# Building a Minibinder Around a Helical Leucine

A leucine sits on a helix of our target, 4-hydroxy-tetrahydrodipicolinate synthase from the Terrabacteria group, and two helices of a 78-residue minibinder meet over it. Every structure and binding effect here is predicted by computation, not measured in a laboratory.

The target: MEIGRLLTAMITPFDENGEVNYEMSAKLAKAIIDSGSDGLVIGGTTGEAPTISDEEKLKLFSVVKESIGPDHALIAGTTNNNTKESVKLSKLAESTEVDGLLLTVPSYNKPTQDGLYKHFKSISEEVSIPCILYNVPSRTSLNMTDETTIKLSKLKNIVGIKEASSDLDQITKIISNTSNDFKVWSGNDNETLYILSAGGYGIVSVAGHIVSSQIKQLIGHVLEGNIEFHRL

The starting binder: GKTRRQKFFLELSQLIAKIVRTVFKRLQENPDDPELREKAKKFFSRLYDLFKKYAKDGTQDLEAAKEEADAIRDEIFN

Backbone model:
């Protein structure tokens, strides 16, 4: 399956009691897809629900995947700062038929770059579905460098990165020094036009909740004149 | 169906894409100009915000969008 250029980082609805609202999650997911998003990301850093249990996450993945069907990608966030726990949740998420995993840079322990490499390598080796890295230093207080990303891009099922560093020189180096098969999604909406012009693949957007078809149309027109985009 | 709103967004996205291509081509032709790069990054961010603004609020005035884009260009590159 193609993961697609426009992904929406879906918020998690909660009911009046603070419990995950699975019915509303299914409806929201279908609405976003019907409005033009190619797929969804769940379990990233979007929203204010940082502590959903692993059991709640797995149920959410299943409910959302059933709602959007087999033809649209669901990318599931399954990692924390503990490699063994991340492997365990990643394997369980794979069994819910999600189409890929989002592997977020840990926010505690602040491992070295080699530690990041080992952490993500260990997780990716335990699953068979695509893995997308997620670098977001503004929330994790740890930047994954372009060198580490490029090294990880050579691993079999690490297929791309959601890059939210706002370091456009770093992002450009990643684009120019990875194979055409490694996909770079912007993790910051306001960087969309720059990253697409530089040869980026797409965007993971919160605005896709409202304007997915408009964003998808814009992406198409920006890329129309870049048929031969410059991957350096 | 095919509405005035749909036509507006087609034209707006085509306008924005054309501007982006023109500015990015200038970046490619001047790869060692950090001032131009910084201005282009800022301009592209403002253009995307402009696109989202018009996509959200139902105002379908392409001429107003062009004027706003031109004002942003003048502010950043002037």
């Amino acid at each position: 399956m193609e993961i697609g250029r426009l992904l929406t980082a879906m918020i998690t609805p909660f009911d009046e009691n603070g419990e995950v609202n699975y019915e509303m999650s299914a409806k929201l997911a279908k609405a976003i897809i019907d409005s033009g998003s190619d797929g969804l990301v769940i379990g990233g850093t979007t929203g204010e629900a940082p502590t959903i249990s692993d059991e709640e996450k797995l149920k959410l993945f299943s409910v959302v995947k059933e709602s959007i069907g087999p033809d649209h990608a669901l990318i599931a966030g399954t990692t924390n700062n503990n490699t063994k726990e991340s492997v365990k949740l990643s394997k369980l998420a794979e069994s819910t038929e999600v189409d890929g995993l989002l592997l977020t840079v840990p926010s505690y322990n602040k491992p070295t770059q080699d530690g990041l490499y080992k952490h993500f390598k260990s997780i990716s080796e335990e699953v068979s579905i695509p893995c997308i890295l997620y670098n977001v230093p503004s929330r994790t207080s740890l930047n994954m460098t372009d060198e580490t990303t490029i090294k990880l891009s050579k691993l079999k099922n690490i297929v791309g990165i959601k890059e939210a560093s706002s370091d456009l020189d770093q992002i450009t180096k990643i684009i120019s020094n990875t194979s055409n098969d490694f996909k770079v999604w912007s993790g910051n909406d306001n960087e969309t036009l720059y990253i697409l012009s530089a040869g980026g693949y797409g965007i993971v957007s919160v605005a896709g909740h409202i304007v997915s078809s408009q964003i998808k149309q814009l992406i198409g027109h920006v890329l129309e004149g870049n048929i031969e985009f410059h991957r350096l | 169906g095919k509405t005035r709103r749909q036509k507006f967004f087609l034209e707006l996205s085509q306008l924005i894409a054309k501007i982006v291509r023109t500015v990015f081509k200038r970046l490619q032709e001047n790869p060692d100009d950090p001032e131009l790069r910084e201005k282009a990054k800022k301009f592209f961010s403002r253009l995307y915000d402009l696109f989202k603004k018009y996509a959200k609020d139902g105002t379908q005035d392409l001429e107003a969008a062009k004027e706003e884009a031109d004002a942003i260009r003048d502010e950043i590159f002037n």

That leucine is Leu193. Residues numbered above 160 are the target's; lower numbers and all substitutions belong to the binder. Each trial begins from the best design so far.

## The face over Leu193, Leu218 and His221

In trial 1, the S13Q+F24M+L47Y+F51W variant is predicted to bind far less tightly than the starting design. Originally, Ser13 hydrogen-bonds to His221, Phe24 covers Ser197 and Ala198, Leu47 grazes Leu193, and Phe51 meets Gln214 and Leu218. Three side chains grow, so crowding is plausible, but the variant has no reliable pose to inspect.

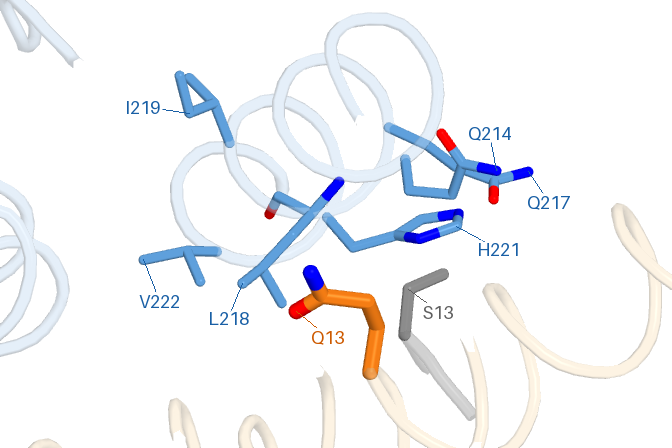
S13Q is overlaid on the earlier pose near Leu218 and His221, with the old side chain gray, the new orange and target residues blue. These views use one predicted model apiece and draw its polar contacts as dashes; the text goes by what most predictions agree on, which may be fewer bonds.

Carrying V20R+Q28D+Y48Q+K56L, the modelled complex of trial 2 appears far less stable. Val20 and Tyr48 both rest on Leu193, while the other two contribute little contact. The new placement is uncertain, but polar replacements probably suit that leucine poorly.

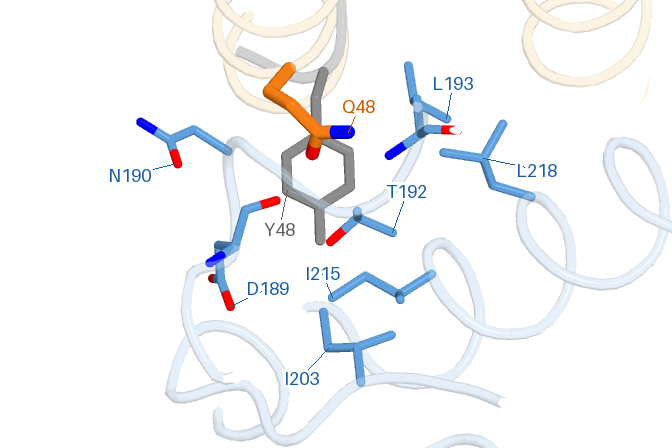
Y48Q is overlaid near Asp189, Leu193 and Leu218.

Swapping in R21L+K41G, trial 3, is expected to leave a much weaker binder. Arg21 lies against Gly225, and Lys41 against Leu168 and Tyr194. No convincing pose emerges, perhaps because shorter residues cannot reach these partners.

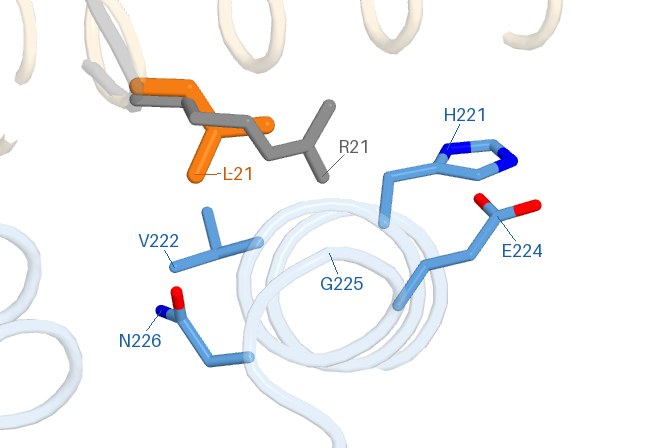
R21L is overlaid near Gly225.

In trial 4, predictions suggest Q14T+V20L+L47M may well bind less tightly. Gln14 originally touches His221, and positions 20 and 47 face Leu193. Both of those stay hydrophobic, so shape may matter, though the new contacts are unresolved.

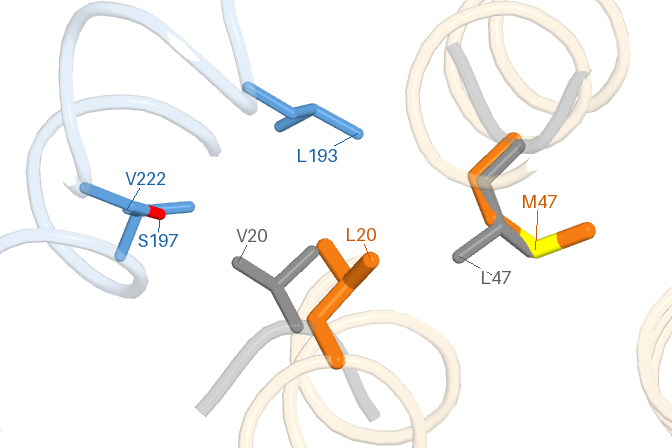
V20L+L47M is overlaid near Leu193.

With Q14E+A17E+K52R, trial 5, the computed complex looks far less stable. Ala17 fits against His221 and Val222, and Lys52 forms a salt bridge with Asp189. Glutamate may be too large for position 17, but without a dependable pose that is conjecture.

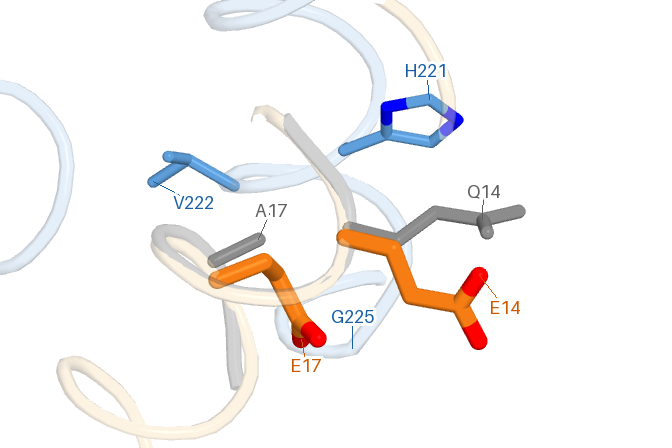
Q14E+A17E is overlaid near His221 and Val222.

Introducing L10Y+A17Q+V20I+K56E in trial 6 is predicted to weaken binding greatly. It enlarges Leu10 and Ala17 beside His221, and Val20 beside Leu193. We again suspect crowding, and again cannot place the binder.

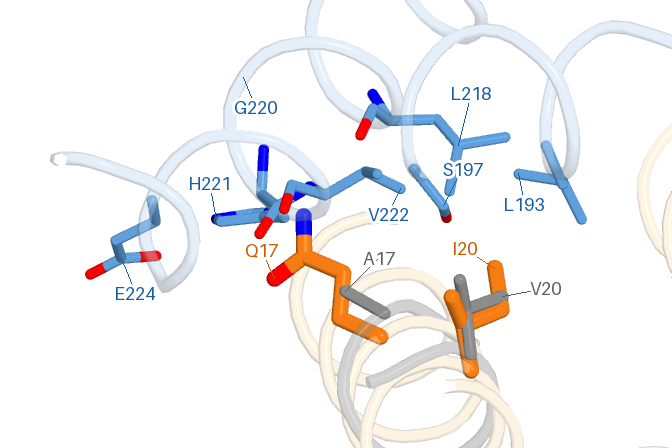
A17Q+V20I is overlaid near Leu193, His221 and Val222.

## The patch around Asp189 and Asn190

Trial 7's L10F+S45N+Y48D variant is expected to bind far less tightly. Tyr48, on helix 2, spans Asp189, Thr192, Leu193 and Leu218. The new geometry is unclear, but aspartate would remove that ring and bring negative charge toward Asp189.

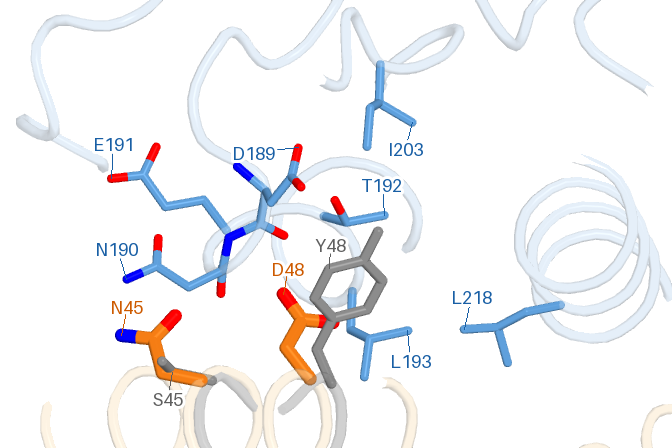
S45N+Y48D is overlaid near Asp189, Asn190 and Leu193.

Carrying F9M+L10E+Y48F, trial 8's modelled complex appears more stable, and it becomes the best design so far. Phe48 keeps the tyrosine's partners and adds Ile215. Met9 retains Gln214, Glu10 only brushes Gln217 and His221, and Leu27 now meets Tyr194. Dropping a hydroxyl may suit this largely nonpolar patch, although we cannot separate the three substitutions.

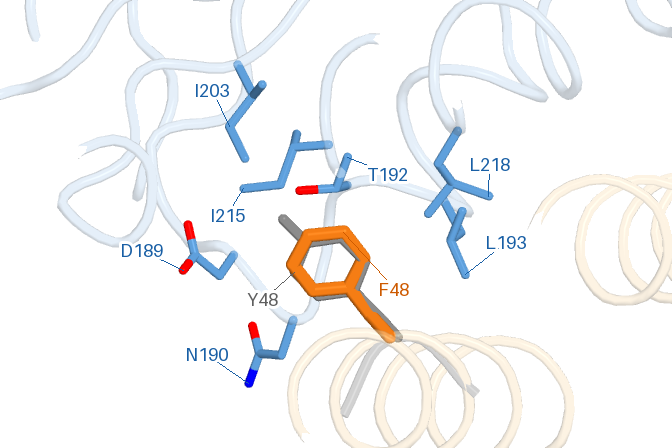
Y48F is shown with Leu193, Ile215 and Leu218.

Swapping in S45D, trial 9, leaves a weaker predicted binder. Position 45 still touches Asn190, and Lys41 even gains a salt bridge to Glu191, so the contacts do not explain the loss. An acid may simply be unwelcome near Asp189 and Glu191.

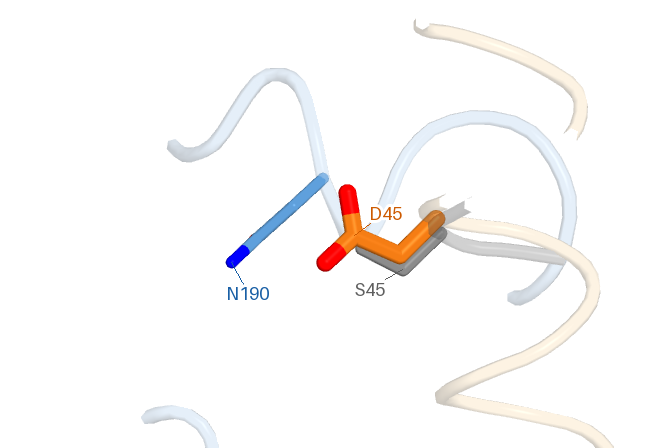
S45D is shown beside Asn190.

## The flanks at Ser197 and Gln214

In trial 10, modelling suggests F24H+K41T+A55L may well bind less tightly than the best design so far. His24 gives up the phenylalanine's contacts with Tyr194 and Ala198, reaches Phe229 and Leu232, and hydrogen-bonds to the Ser197 backbone. Thr41 and Leu55 keep their predecessors' partners, but Met9 leaves Gln214 and the Lys52 salt bridge disappears. The losses seem to outweigh the gains.

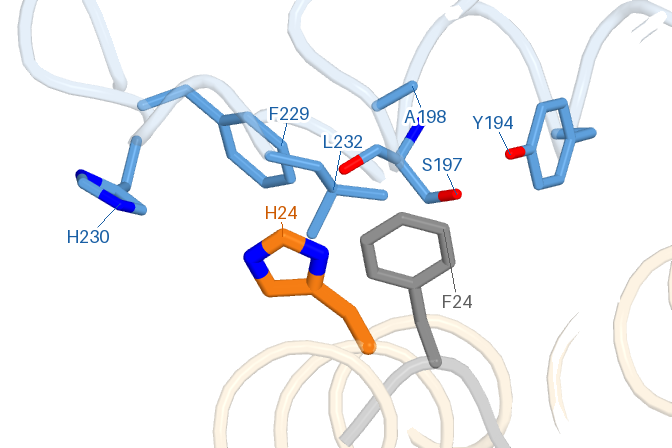
F24H is shown with Tyr194, Ser197 and Phe229.

With M9T+K41S+F51S, trial 11, the computed complex appears far less stable. Met9 meets Gln214, Lys41 meets Leu168, and Phe51 covers Gln214 and Leu218. Small polar replacements would bury less surface, which may be why no clear pose is found.

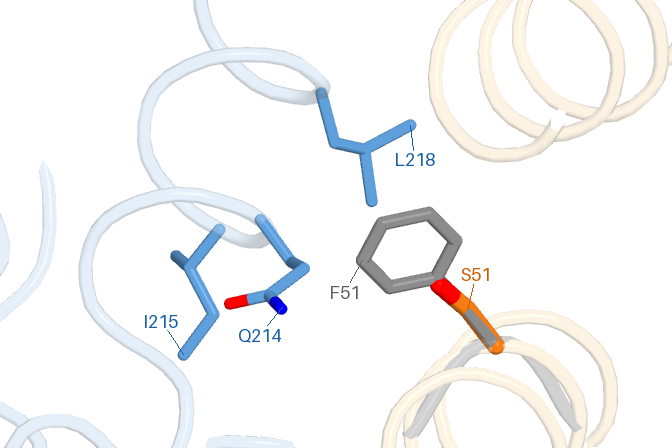
F51S is overlaid near Gln214, Ile215 and Leu218.

Introducing M9L+R21Y+S45H+F51S in trial 12 is expected to make a far weaker binder. It replaces Arg21 against Gly225 and Phe229, and Ser45 against Asn190, and the new contacts are unknown. Sharing F51S with trial 11 casts suspicion on the missing ring without isolating it.

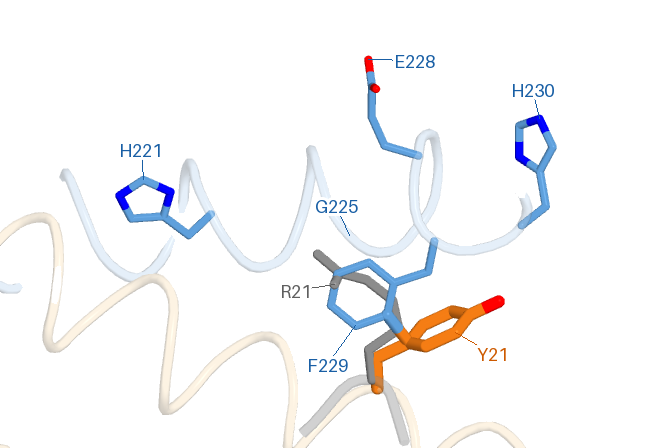
R21Y is shown with Gly225 and Phe229.

Trial 13's K41V+A55Y variant is predicted to bind less tightly. Val41 keeps Leu168 and adds Tyr194, while Tyr55 meets Val211 and Gln214 just as alanine does. These contacts offer no explanation. As in trial 10, shortening position 41 or enlarging position 55 could be responsible.

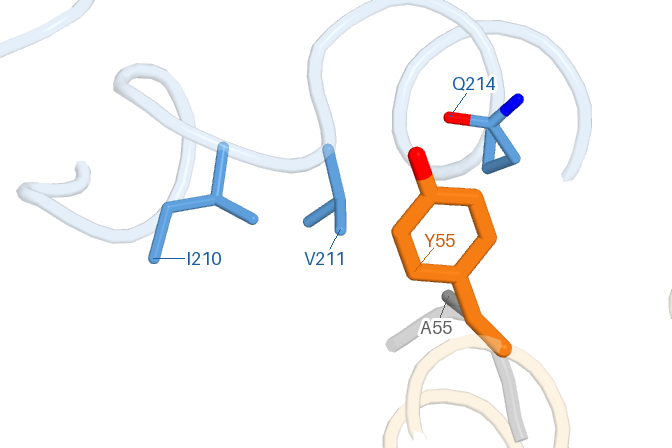
A55Y is shown with Val211 and Gln214.

## From Leu193 out to Asp169

Carrying V20A+S45G, trial 14's modelled complex appears more stable, and both substitutions stay. Ala20 still touches Leu193, while Gly45 scarcely reaches Asn190. Ile16 and Leu47 now settle onto Leu193, and Arg37 onto Leu168. Smaller side chains may let the helices approach more closely, consistent with the setbacks for every variant enlarging either position.

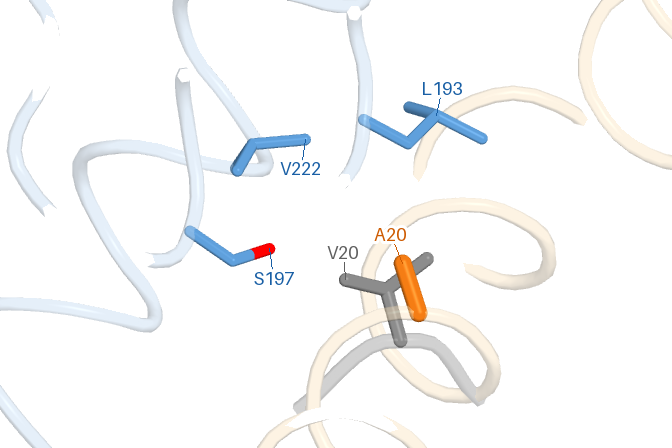
V20A is shown with Leu193, Ser197 and Val222.

Swapping in R37K, trial 15, gives a stronger predicted binder, so we carry it forward. Where arginine leans on Leu168, lysine forms a salt bridge with Asp169; Phe48 also picks up Ile215 again. Both residues at position 37 are positive, so the benefit probably lies in where the charge is placed.

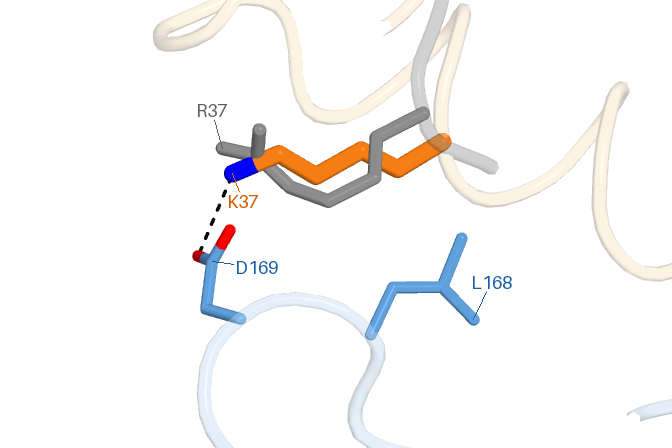
R37K is shown with Leu168 and Asp169.

Taken alone, F24N in trial 16 is predicted to bind less tightly. Asn24 keeps Tyr194 and hydrogen-bonds to the side chain and backbone of Ser197, but loses Ala198. Ser13 and Arg21 gain hydrogen bonds to His221, while Lys41 leaves Leu168 and Phe51 leaves Ile215. Polar groups must shed water to pair up, so the new bonds may not repay the loss of the phenyl ring.

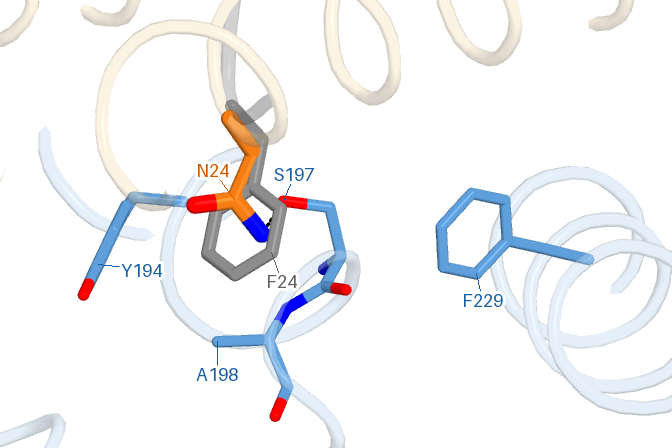
F24N is shown with Tyr194, Ser197 and Ala198.

With F44L+D49H+G58D+E68D, trial 17, the computed complex looks more stable, and all four are kept. Leu44 preserves the contacts with Leu193 and Tyr194. His49 hydrogen-bonds to Asn190, where aspartate has no lasting partner. Positions 58, in a loop, and 68, on helix 3, still make no consistent contact. The new bond and one less acid near Asp189 are plausible reasons, though neither is tested alone.

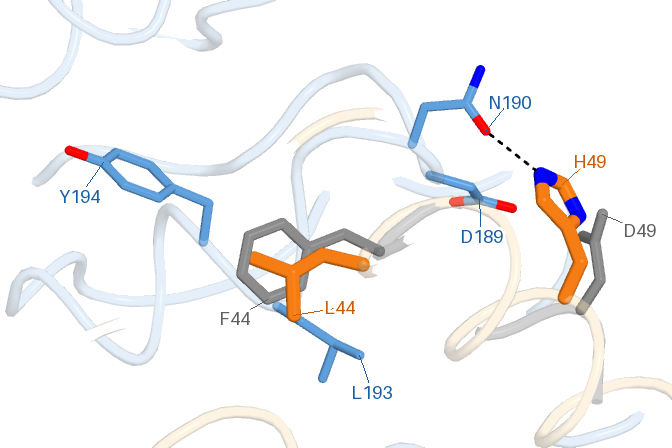
F44L+D49H is shown with Asn190, Leu193 and Tyr194.

Introducing L47R in trial 18 is expected to leave a far weaker binder. Leu47 rests on Leu193, and with arginine there the binder has no trustworthy placement. The likely cost is burying a charge against a hydrophobic surface.

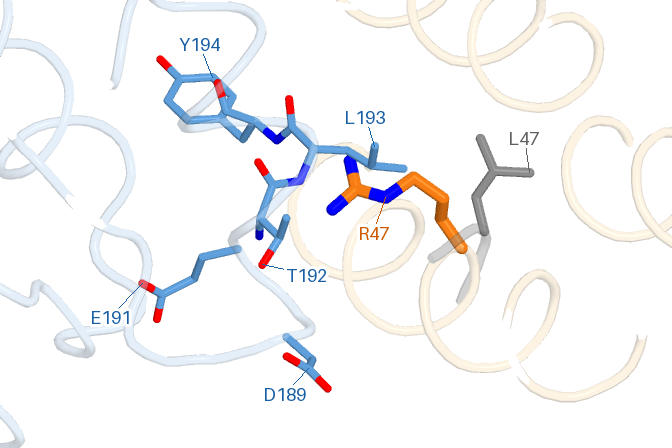
L47R is overlaid near Leu193 and Tyr194.

## The whole interface

The best design overall comes from trial 17 and is predicted to bind far better than the start. It carries F9M+L10E+V20A+R37K+F44L+S45G+Y48F+D49H+G58D+E68D.

Its sequence: GKTRRQKFMEELSQLIAKIARTVFKRLQENPDDPELKEKAKKFLGRLFHLFKKYAKDDTQDLEAAKEDADAIRDEIFN

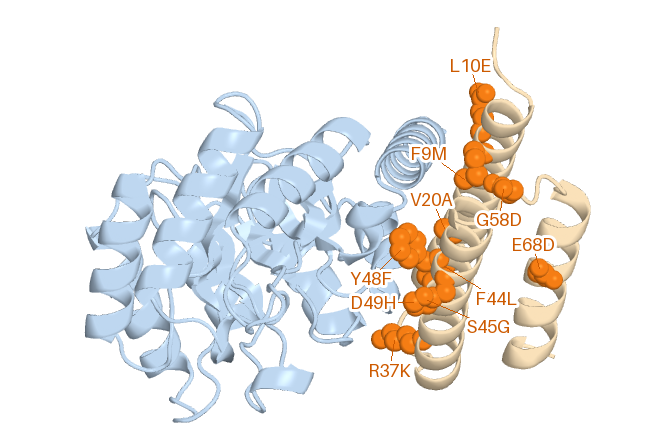
The final complex shows the target in pale blue, the binder in pale orange and the changed side chains as orange spheres.

So what does this target want? The predictions favor a hydrophobic enclosure for its Leu193, built from the binder's Ile16, Ala20, Leu44, Leu47 and Phe48. They favor phenyl rings at 48 and 51 over Leu218, and at 24 over Tyr194, Ser197 and Ala198. Small residues seem preferred at 13, 17, 20, 45 and 55, although that evidence comes mostly from combined substitutions.

Around this core, the favored design pairs Lys37 with Asp169, Lys52 with Asp189, His49 with Asn190 and Ser13 with His221, and keeps Lys41 against Leu168. The predictions argue most directly against arginine at 47, aspartate at 45, and trading the ring at 24 for a small polar side chain, even one that adds hydrogen bonds.